User: The target is a C-type lysozyme inhibitor domain-containing protein from Rhodobacterales: MCRLILTLIFLTTPLGATPVDGVYDGFDCTAPVSDQRVMIQGDQLIYYESSCRLTDPQTVEGWEGATLYWANCRGEGQDWRERTLLMTRMGGDLIVIGDGWAERYAPCLNQQQGAD
The starting binder is a nanobody, numbered sequentially along its chain: EVQLVESGGGLVQPGGSLRLSCAASGFTVSTYGMAWFRQAPGKEREGVSGINSGDGYTYYADSVKGRFTISSDNAKNTVYLQMNSLRPEDTAVYYCARARHGHVNLLEDYLFSYWGKGTLVTVSS

Co-folded model of the target and the binder:
Amino acid sequence: MCRLILTLIFLTTPLGATPVDGVYDGFDCTAPVSDQRVMIQGDQLIYYESSCRLTDPQTVEGWEGATLYWANCRGEGQDWRERTLLMTRMGGDLIVIGDGWAERYAPCLNQQQGAD
Amino acid sequence: EVQLVESGGGLVQPGGSLRLSCAASGFTVSTYGMAWFRQAPGKEREGVSGINSGDGYTYYADSVKGRFTISSDNAKNTVYLQMNSLRPEDTAVYYCARARHGHVNLLEDYLFSYWGKGTLVTVSS
């Protein structure tokens, strides 16, 4: 008598903390234009005068909501590559840390619609 | 168009004082990190002092701590550098710069994206 036990194993890969897509601002979400407006859209981190493609995500053990990336950036006539730490949670501030700088951006919940 | 225009440079005796101004246009000073750099003849440009957006945190190169004070007047969209107890080694062209970000803790050229044309300070007996 052969009992076939099919055990369905759901492989839950620990997802690194990924940035929550959205519009964020370090000053005033209600302003129609802001130099401190930041957008996260997939692997894109978009600043007022530059944009970065985020690659090679690394989670930070014991630090939920934080992910370290290589940011491949372009703007102001330059290309550069830098390590960038992003921390965010749904409904919370976006914290971005680079070598020699750090910023906090508030989510702009009414600014979530995509471009045209 | 982003512009930074320095003024207030000149000739001053050792031990004297001078105040530099940086008039900014095309952006709001209080939303960015702002700094002063200087370049003496034949030397690399070096950071002098910075001021962050928001809380207005200020920081200084070791060589100027206690003698120089950075400040801003947001109503005038202007950043200042008060220079006291001036020494001959403070002789340089002084540049105003705007950072890419609002909160910066290093006076390194790569963190600053816009620069003025500079104002000359000469400290000589």
């Amino acid at each position: 008598m052969c009992r076939l036990i099919l055990t369905l194993i759901f492989l839950t890969t620990p997802l690194g903390a990924t940035p929550v897509d959205g519009v964020y601002d370090g000053f005033d979400c209600t302003a129609p234009v802001s130099d401190q407006r930041v957008m996260i859209q997939g692997d894109q981190l978009i600043y007022y005068e530059s944009s970065c493609r985020l690659t090679d995500p690394q989670t930070v053990e014991g630090w939920e909501g934080a992910t370290l990336y290589w940011a491949n950036c372009r703007g102001e006539g330059q290309d550069w590559r830098e390590r960038t730490l992003l921390m965010t949670r749904m409904g919370g501030d976006l914290i971005v840390i680079g070598d020699g700088w750090a910023e906090r951006y508030a989510p702009c919940l009414n600014q979530q619609q995509g471009a045209d | 168009e982003v512009q930074l225009v320095e003024s207030g440079g000149g000739l001053v005796q050792p031990g004297g004082s001078l105040r530099l101004s940086c008039a900014a246009s095309g952006f709001t000073v209080s939303t960015y990190g702002m700094a002063w750099f200087r370049q003496a003849p034949g030397k690399e440009r070096e950071g002098v002092s910075g001021i962050n957006s928001g809380d207005g945190y200020t920081y200084y190169a070791d060589s100027v701590k206690g003698r120089f004070t950075i400040s801003s007047d947001n109503a005038k969209n202007t950043v200042y550098l008060q220079m006291n107890s001036l020494r001959p080694e403070d002789t340089a062209v002084y540049y105003c710069a705007r950072a890419r970000h609002g909160h910066v803790n290093l006076l390194e050229d790569y963190l600053f994206s816009y620069w003025g044309k500079g104002t000359l300070v000469t400290v000589s007996s």
Where do they meet?

Expert: The nanobody's CDR3 loop lies against the target's G100 to E103 stretch and reaches the target's E49, E76 and W80. CDR1 meets the target's F27, D35 and Q36. All structures and outcomes here are computational predictions, not measurements.

User: In the binder, T31 touches the target's F27 and Q36, and L106 rests on the target's G100. Do you think T31P with L106H pushes affinity up or down?

Expert: Down, and steeply, in the prediction. No reliable binding pose emerges, and either substitution could be responsible.

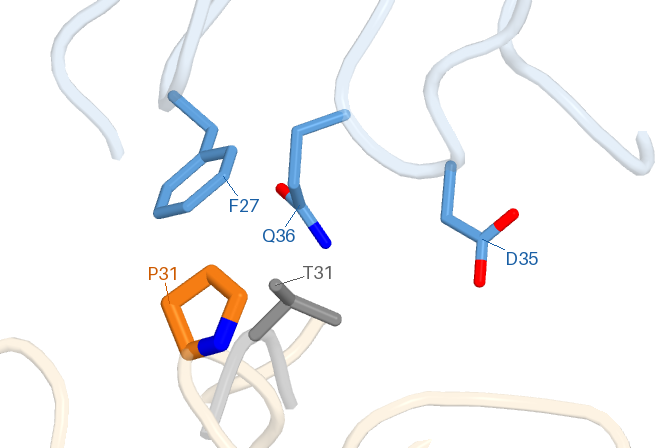
T31P near the target's F27, D35 and Q36, with the old side chain gray, the new one orange and target residues blue. Here and below, any dashes link polar atoms that lie close in one sampled model; the text goes by what most predictions agree on, which may be fewer bonds.

User: True or false: L106W alone, replacing that leucine on the target's G100, would outperform the running best.

Expert: False, it is predicted to underperform. The pose is uncertain, so contacts can't explain why tryptophan fares poorly in this design.

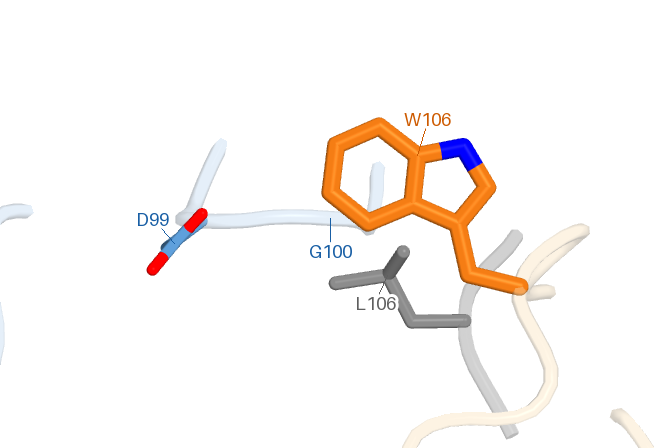
L106W near the target's D99 and G100.

User: The binder's V104 only grazes the target's G100 and W101. Is V104A worth pursuing?

Expert: No, it is predicted to bind worse, with no dependable pose. Valine may help shape CDR3 despite touching little.

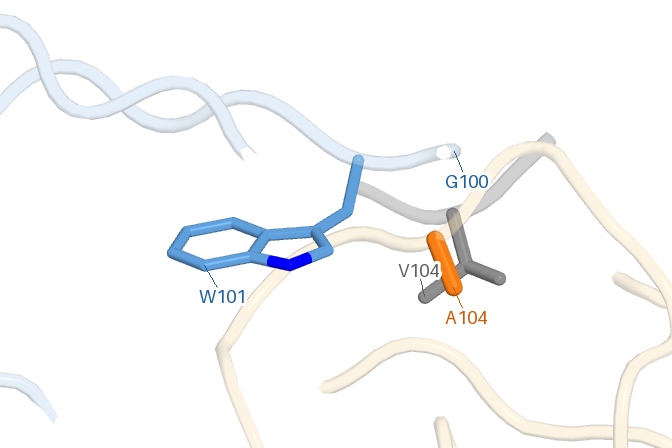
V104A near the target's G100 and W101.

User: The binder's F27 brushes the target's D35, and L111 sits against the target's W101. Say whether F27Y with L111I raises binding.

Expert: It doesn't; it lowers predicted binding. Both substitutions are conservative, yet the pose becomes uncertain, and neither can be singled out.

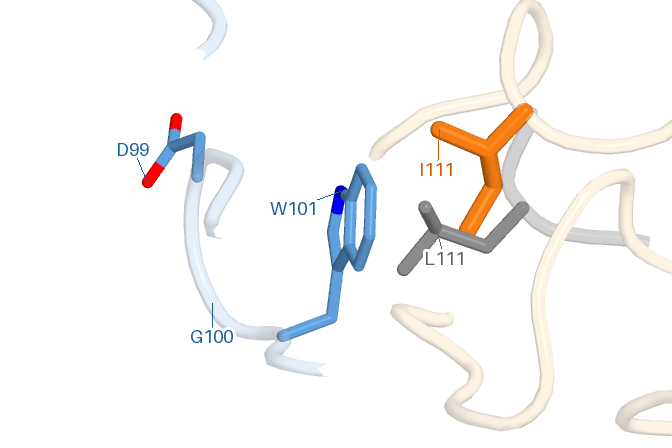
L111I near the target's D99, G100 and W101.

User: The binder's R98 forms a salt bridge with the target's E49, and L106 contacts the target's G100. Which way does R98Y with L106F move affinity?

Expert: Far down, as modelled, without a trustworthy pose. Losing the charge pair is a plausible cause, though L106F may contribute.

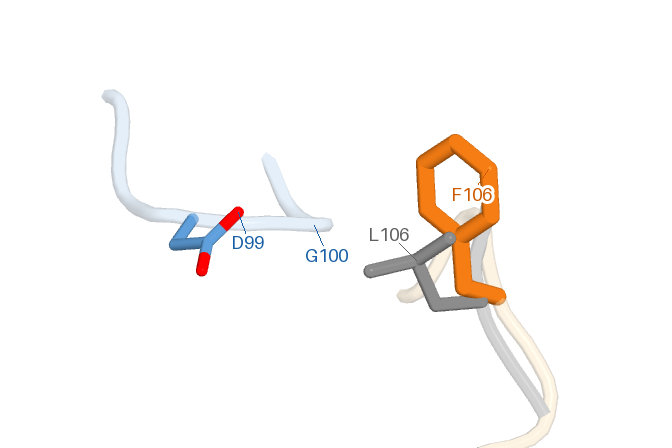
L106F near the target's D99 and G100.

User: The binder's S113 lightly touches the target's E76. True or false: S113D would beat the running best.

Expert: False, it is predicted to fall far short. No clear pose forms, perhaps because the target's E49 and E76 repel the added negative charge.

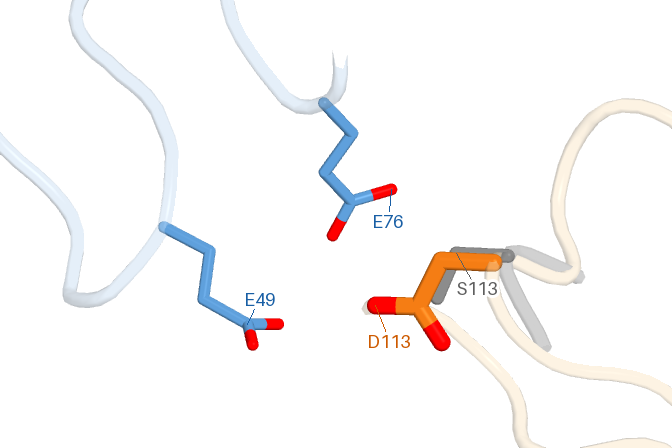
S113D near the target's E49 and E76.

User: The binder's Y114 hydrogen-bonds to the target's E49. Is Y114R worth pursuing?

Expert: Yes, it is predicted to bind better and becomes the running best. Arginine forms salt bridges with both E49 and E76 on the target, so positive charge probably suits this acidic patch.

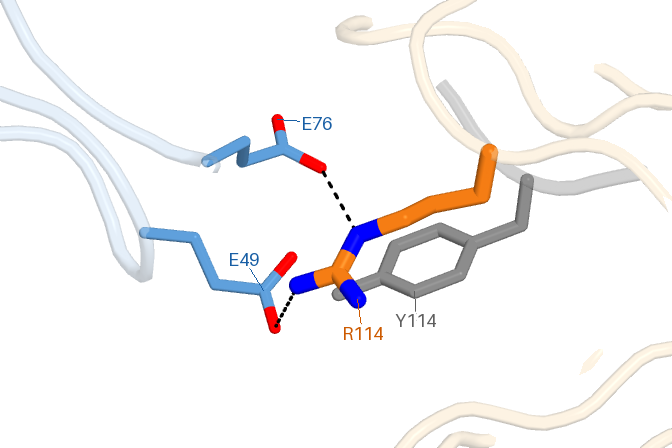
Y114R near the target's E49 and E76.

User: The binder's H101 lies against the target's Y47, W101 and E103, while H103 hydrogen-bonds to the target's A102 and E103. Say whether H101L with H103N raises binding.

Expert: It doesn't; computed binding drops sharply, and the pose is unresolved. One or both histidines probably help seat the loop.

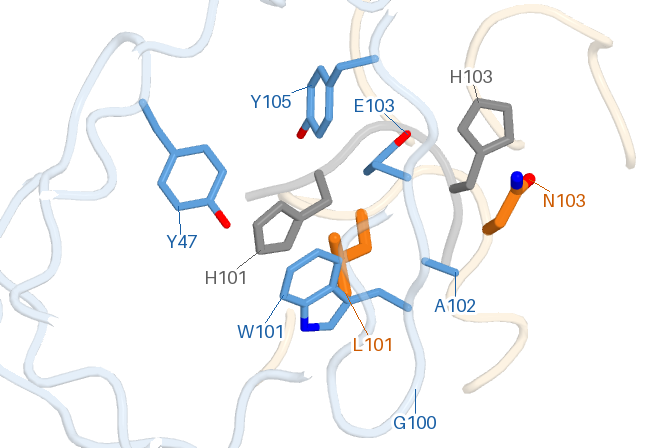
H101L and H103N near the target's Y47, W101, A102 and E103.

User: The binder's R100 pairs with the target's E76, hydrogen-bonds to its Q78 and leans on its W80. Would you say R100S sends affinity up or down?

Expert: Down, by a large predicted margin. There is no reliable pose, but serine is presumably too short to maintain those contacts.

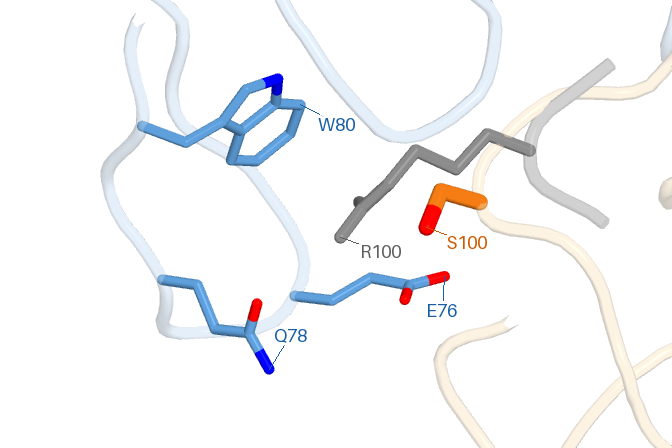
R100S near the target's E76, Q78 and W80.

User: In the running best, L111 just skims the target's D99, G100 and W101. True or false: L111S would bind better.

Expert: False, it is expected to bind far worse, with no settled pose. Such light contacts explain little; leucine may support the loop's fold.

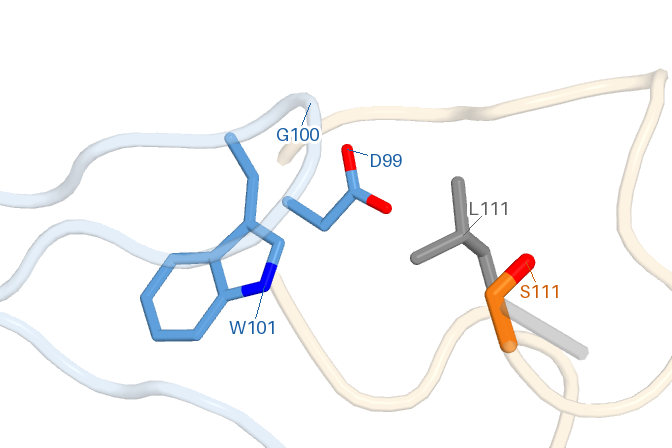
L111S near the target's D99, G100 and W101.

User: The binder's H101 touches the target's Y47, W101 and E103, and R114 bridges the target's E49 and E76. Is H101N with R114K worth pursuing?

Expert: No, predicted binding is much worse and the pose is uncertain. Lysine keeps the charge, so the loss may reflect arginine's geometry, the missing histidine ring, or both.

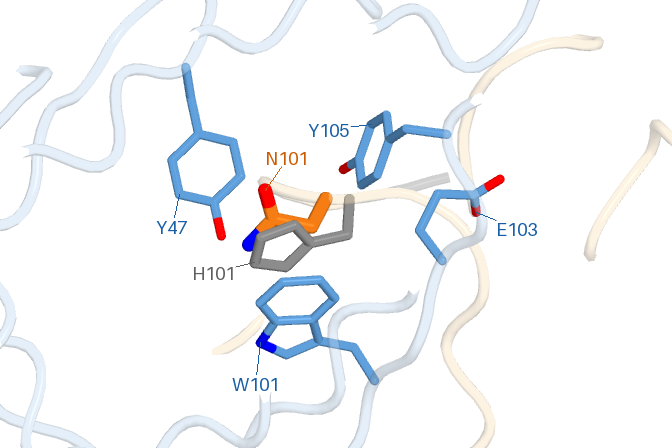
H101N near the target's Y47, W101 and E103.

User: The binder's G102 and N105 make backbone hydrogen bonds to the target's E103 and G100, respectively. Say whether G102Y with N105F raises binding.

Expert: It does in the prediction, and both carry forward. The backbone bonds survive, while Y102 meets the target's F27 and F105 covers the target's G100 and W101. The binder's T31 gains a hydrogen bond to the target's D35, though H101 leaves the target's E103. Added aromatic packing probably helps, but the credit can't be divided.

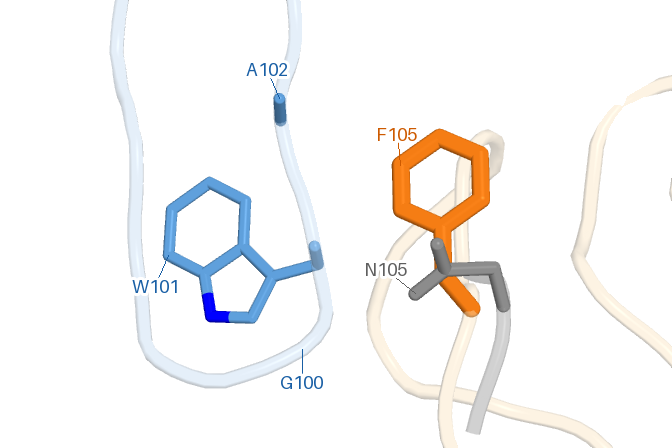
N105F near the target's G100, W101 and A102.

User: The binder's R100 now contacts the target's Q78 and W80. Does R100H push affinity up or down?

Expert: Down, as computed. Histidine keeps the target's W80 and hydrogen-bonds to its E76, but loses its Q78. The binder's S113 gains contact with that glutamate while R114 loses its salt bridge to it. Arginine's reach seems useful, which also fits the serine result.

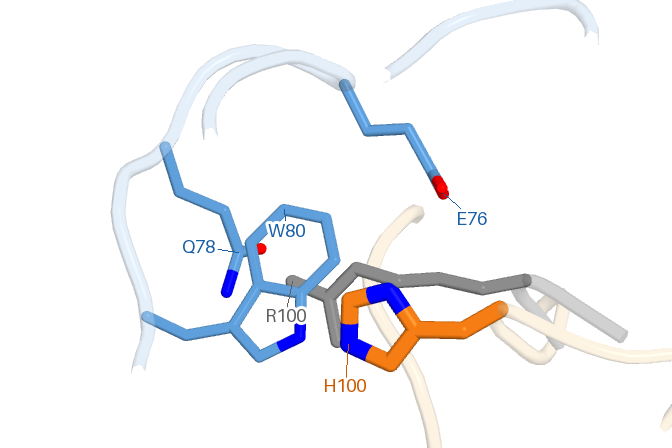
R100H near the target's E76, Q78 and W80.

User: The binder's G33 has no consistent target contact, and L106 rests on the target's G100. True or false: G33F with L106W would outperform the running best.

Expert: True, it is predicted to, and it becomes the running best. W106 spreads over the target's D99 and G100, while F33 makes no lasting target contact. The binder's Y32 gains a hydrogen bond to the target's D35, and T31 loses one to the target's Q36. Since L106W alone fares worse in the starting design, F33 or the intervening substitutions may help accommodate it.

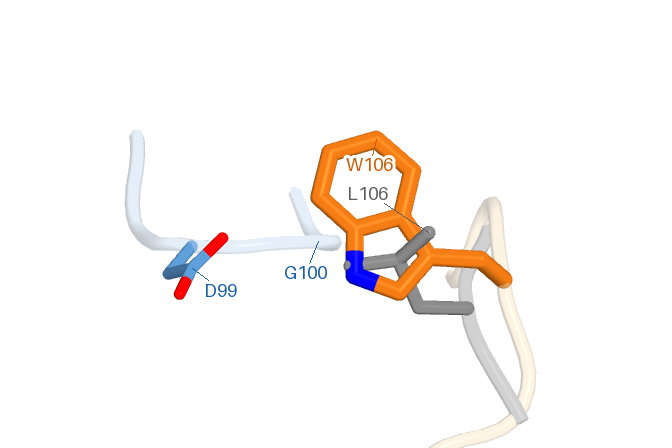
L106W near the target's D99 and G100.

User: The binder's Y102 lies against the target's F27 and Q36, and Y110 hydrogen-bonds to the target's D99. Is Y102K with Y110R worth pursuing?

Expert: No, it is predicted to bind worse. R110 gains a salt bridge with the target's D99, and K102 bonds to the backbone of the target's G26. But both position 102 and the binder's T31 lose contact with the target's F27. That packing may outweigh the new contacts, though neither substitution is isolated.

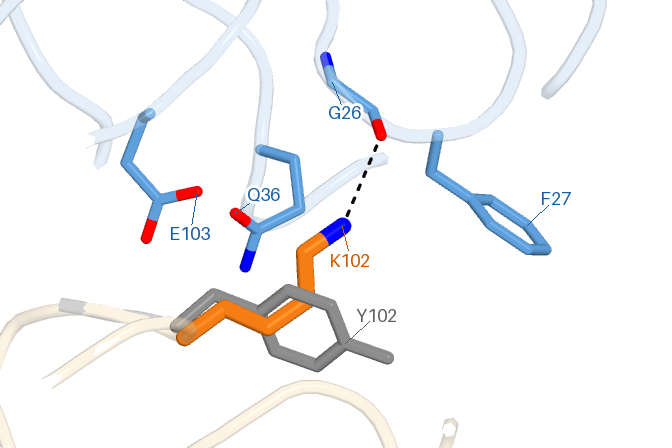
Y102K near the target's G26, F27, Q36 and E103.

User: The binder's Y102 touches the target's F27 and Q36, and F105 covers the target's W101 and A102. Say whether Y102F with F105D raises binding.

Expert: It doesn't; predicted binding plunges, leaving no credible pose. Aspartate against a nonpolar surface is the likelier culprit, but the lost hydroxyl could matter too.

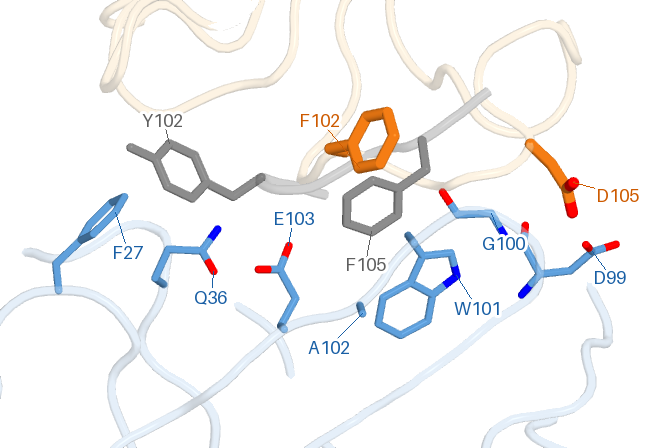
Y102F and F105D near the target's F27, Q36, W101 and A102.

User: The binder's H103 bonds to the target's A102 backbone and both bonds to and presses against its E103. Y110 hydrogen-bonds to the target's D99. What's your view of H103G with Y110N: affinity up or down?

Expert: Far down, in the model. G103 keeps only the backbone bond to the target's A102, and N110 has no stable contact. Small gains by the binder's T31 and H101 apparently can't offset losing the hold on two acidic residues.

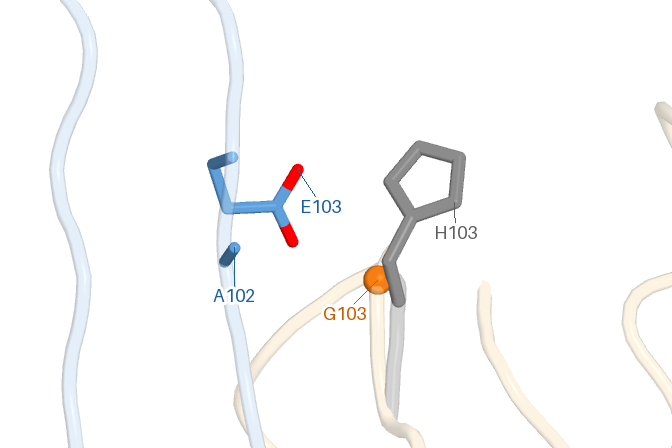
H103G near the target's A102 and E103.

User: Which design is best overall?

Expert: The one carrying G33F, G102Y, N105F, L106W and Y114R, with a confidently modelled interface and far better predicted binding than the start: EVQLVESGGGLVQPGGSLRLSCAASGFTVSTYFMAWFRQAPGKEREGVSGINSGDGYTYYADSVKGRFTISSDNAKNTVYLQMNSLRPEDTAVYYCARARHYHVFWLEDYLFSRWGKGTLVTVSS

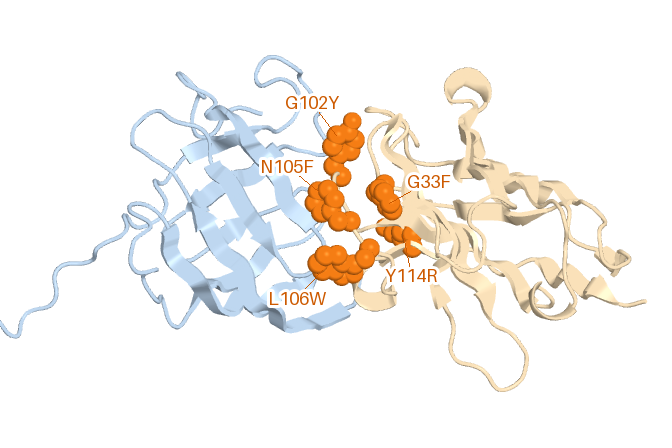
The final complex, with the target pale blue, the binder pale orange and side chains that differ from the start as orange spheres.

User: What does this target want from a binder?

Expert: The predictions favor an interface carried by CDR3. They favor arginines at binder positions 98 and 114 facing the target's E49 and E76, and another at 100 reaching the target's Q78 and W80. Along the target's D99 to E103 stretch, they favor backbone hydrogen bonds reinforced by rings: the binder's H101, H103, F105 and Y110, with Y102 extending to the target's F27. The evidence for these rings comes from paired substitutions, and the binder's W106 is favored only alongside F33 in the later design.

They disfavor negative charge near the target's glutamates, shorter side chains at binder position 100, and trading the rings for small or charged residues. They also disfavor shrinking the binder's V104 or L111, however modest their contacts appear.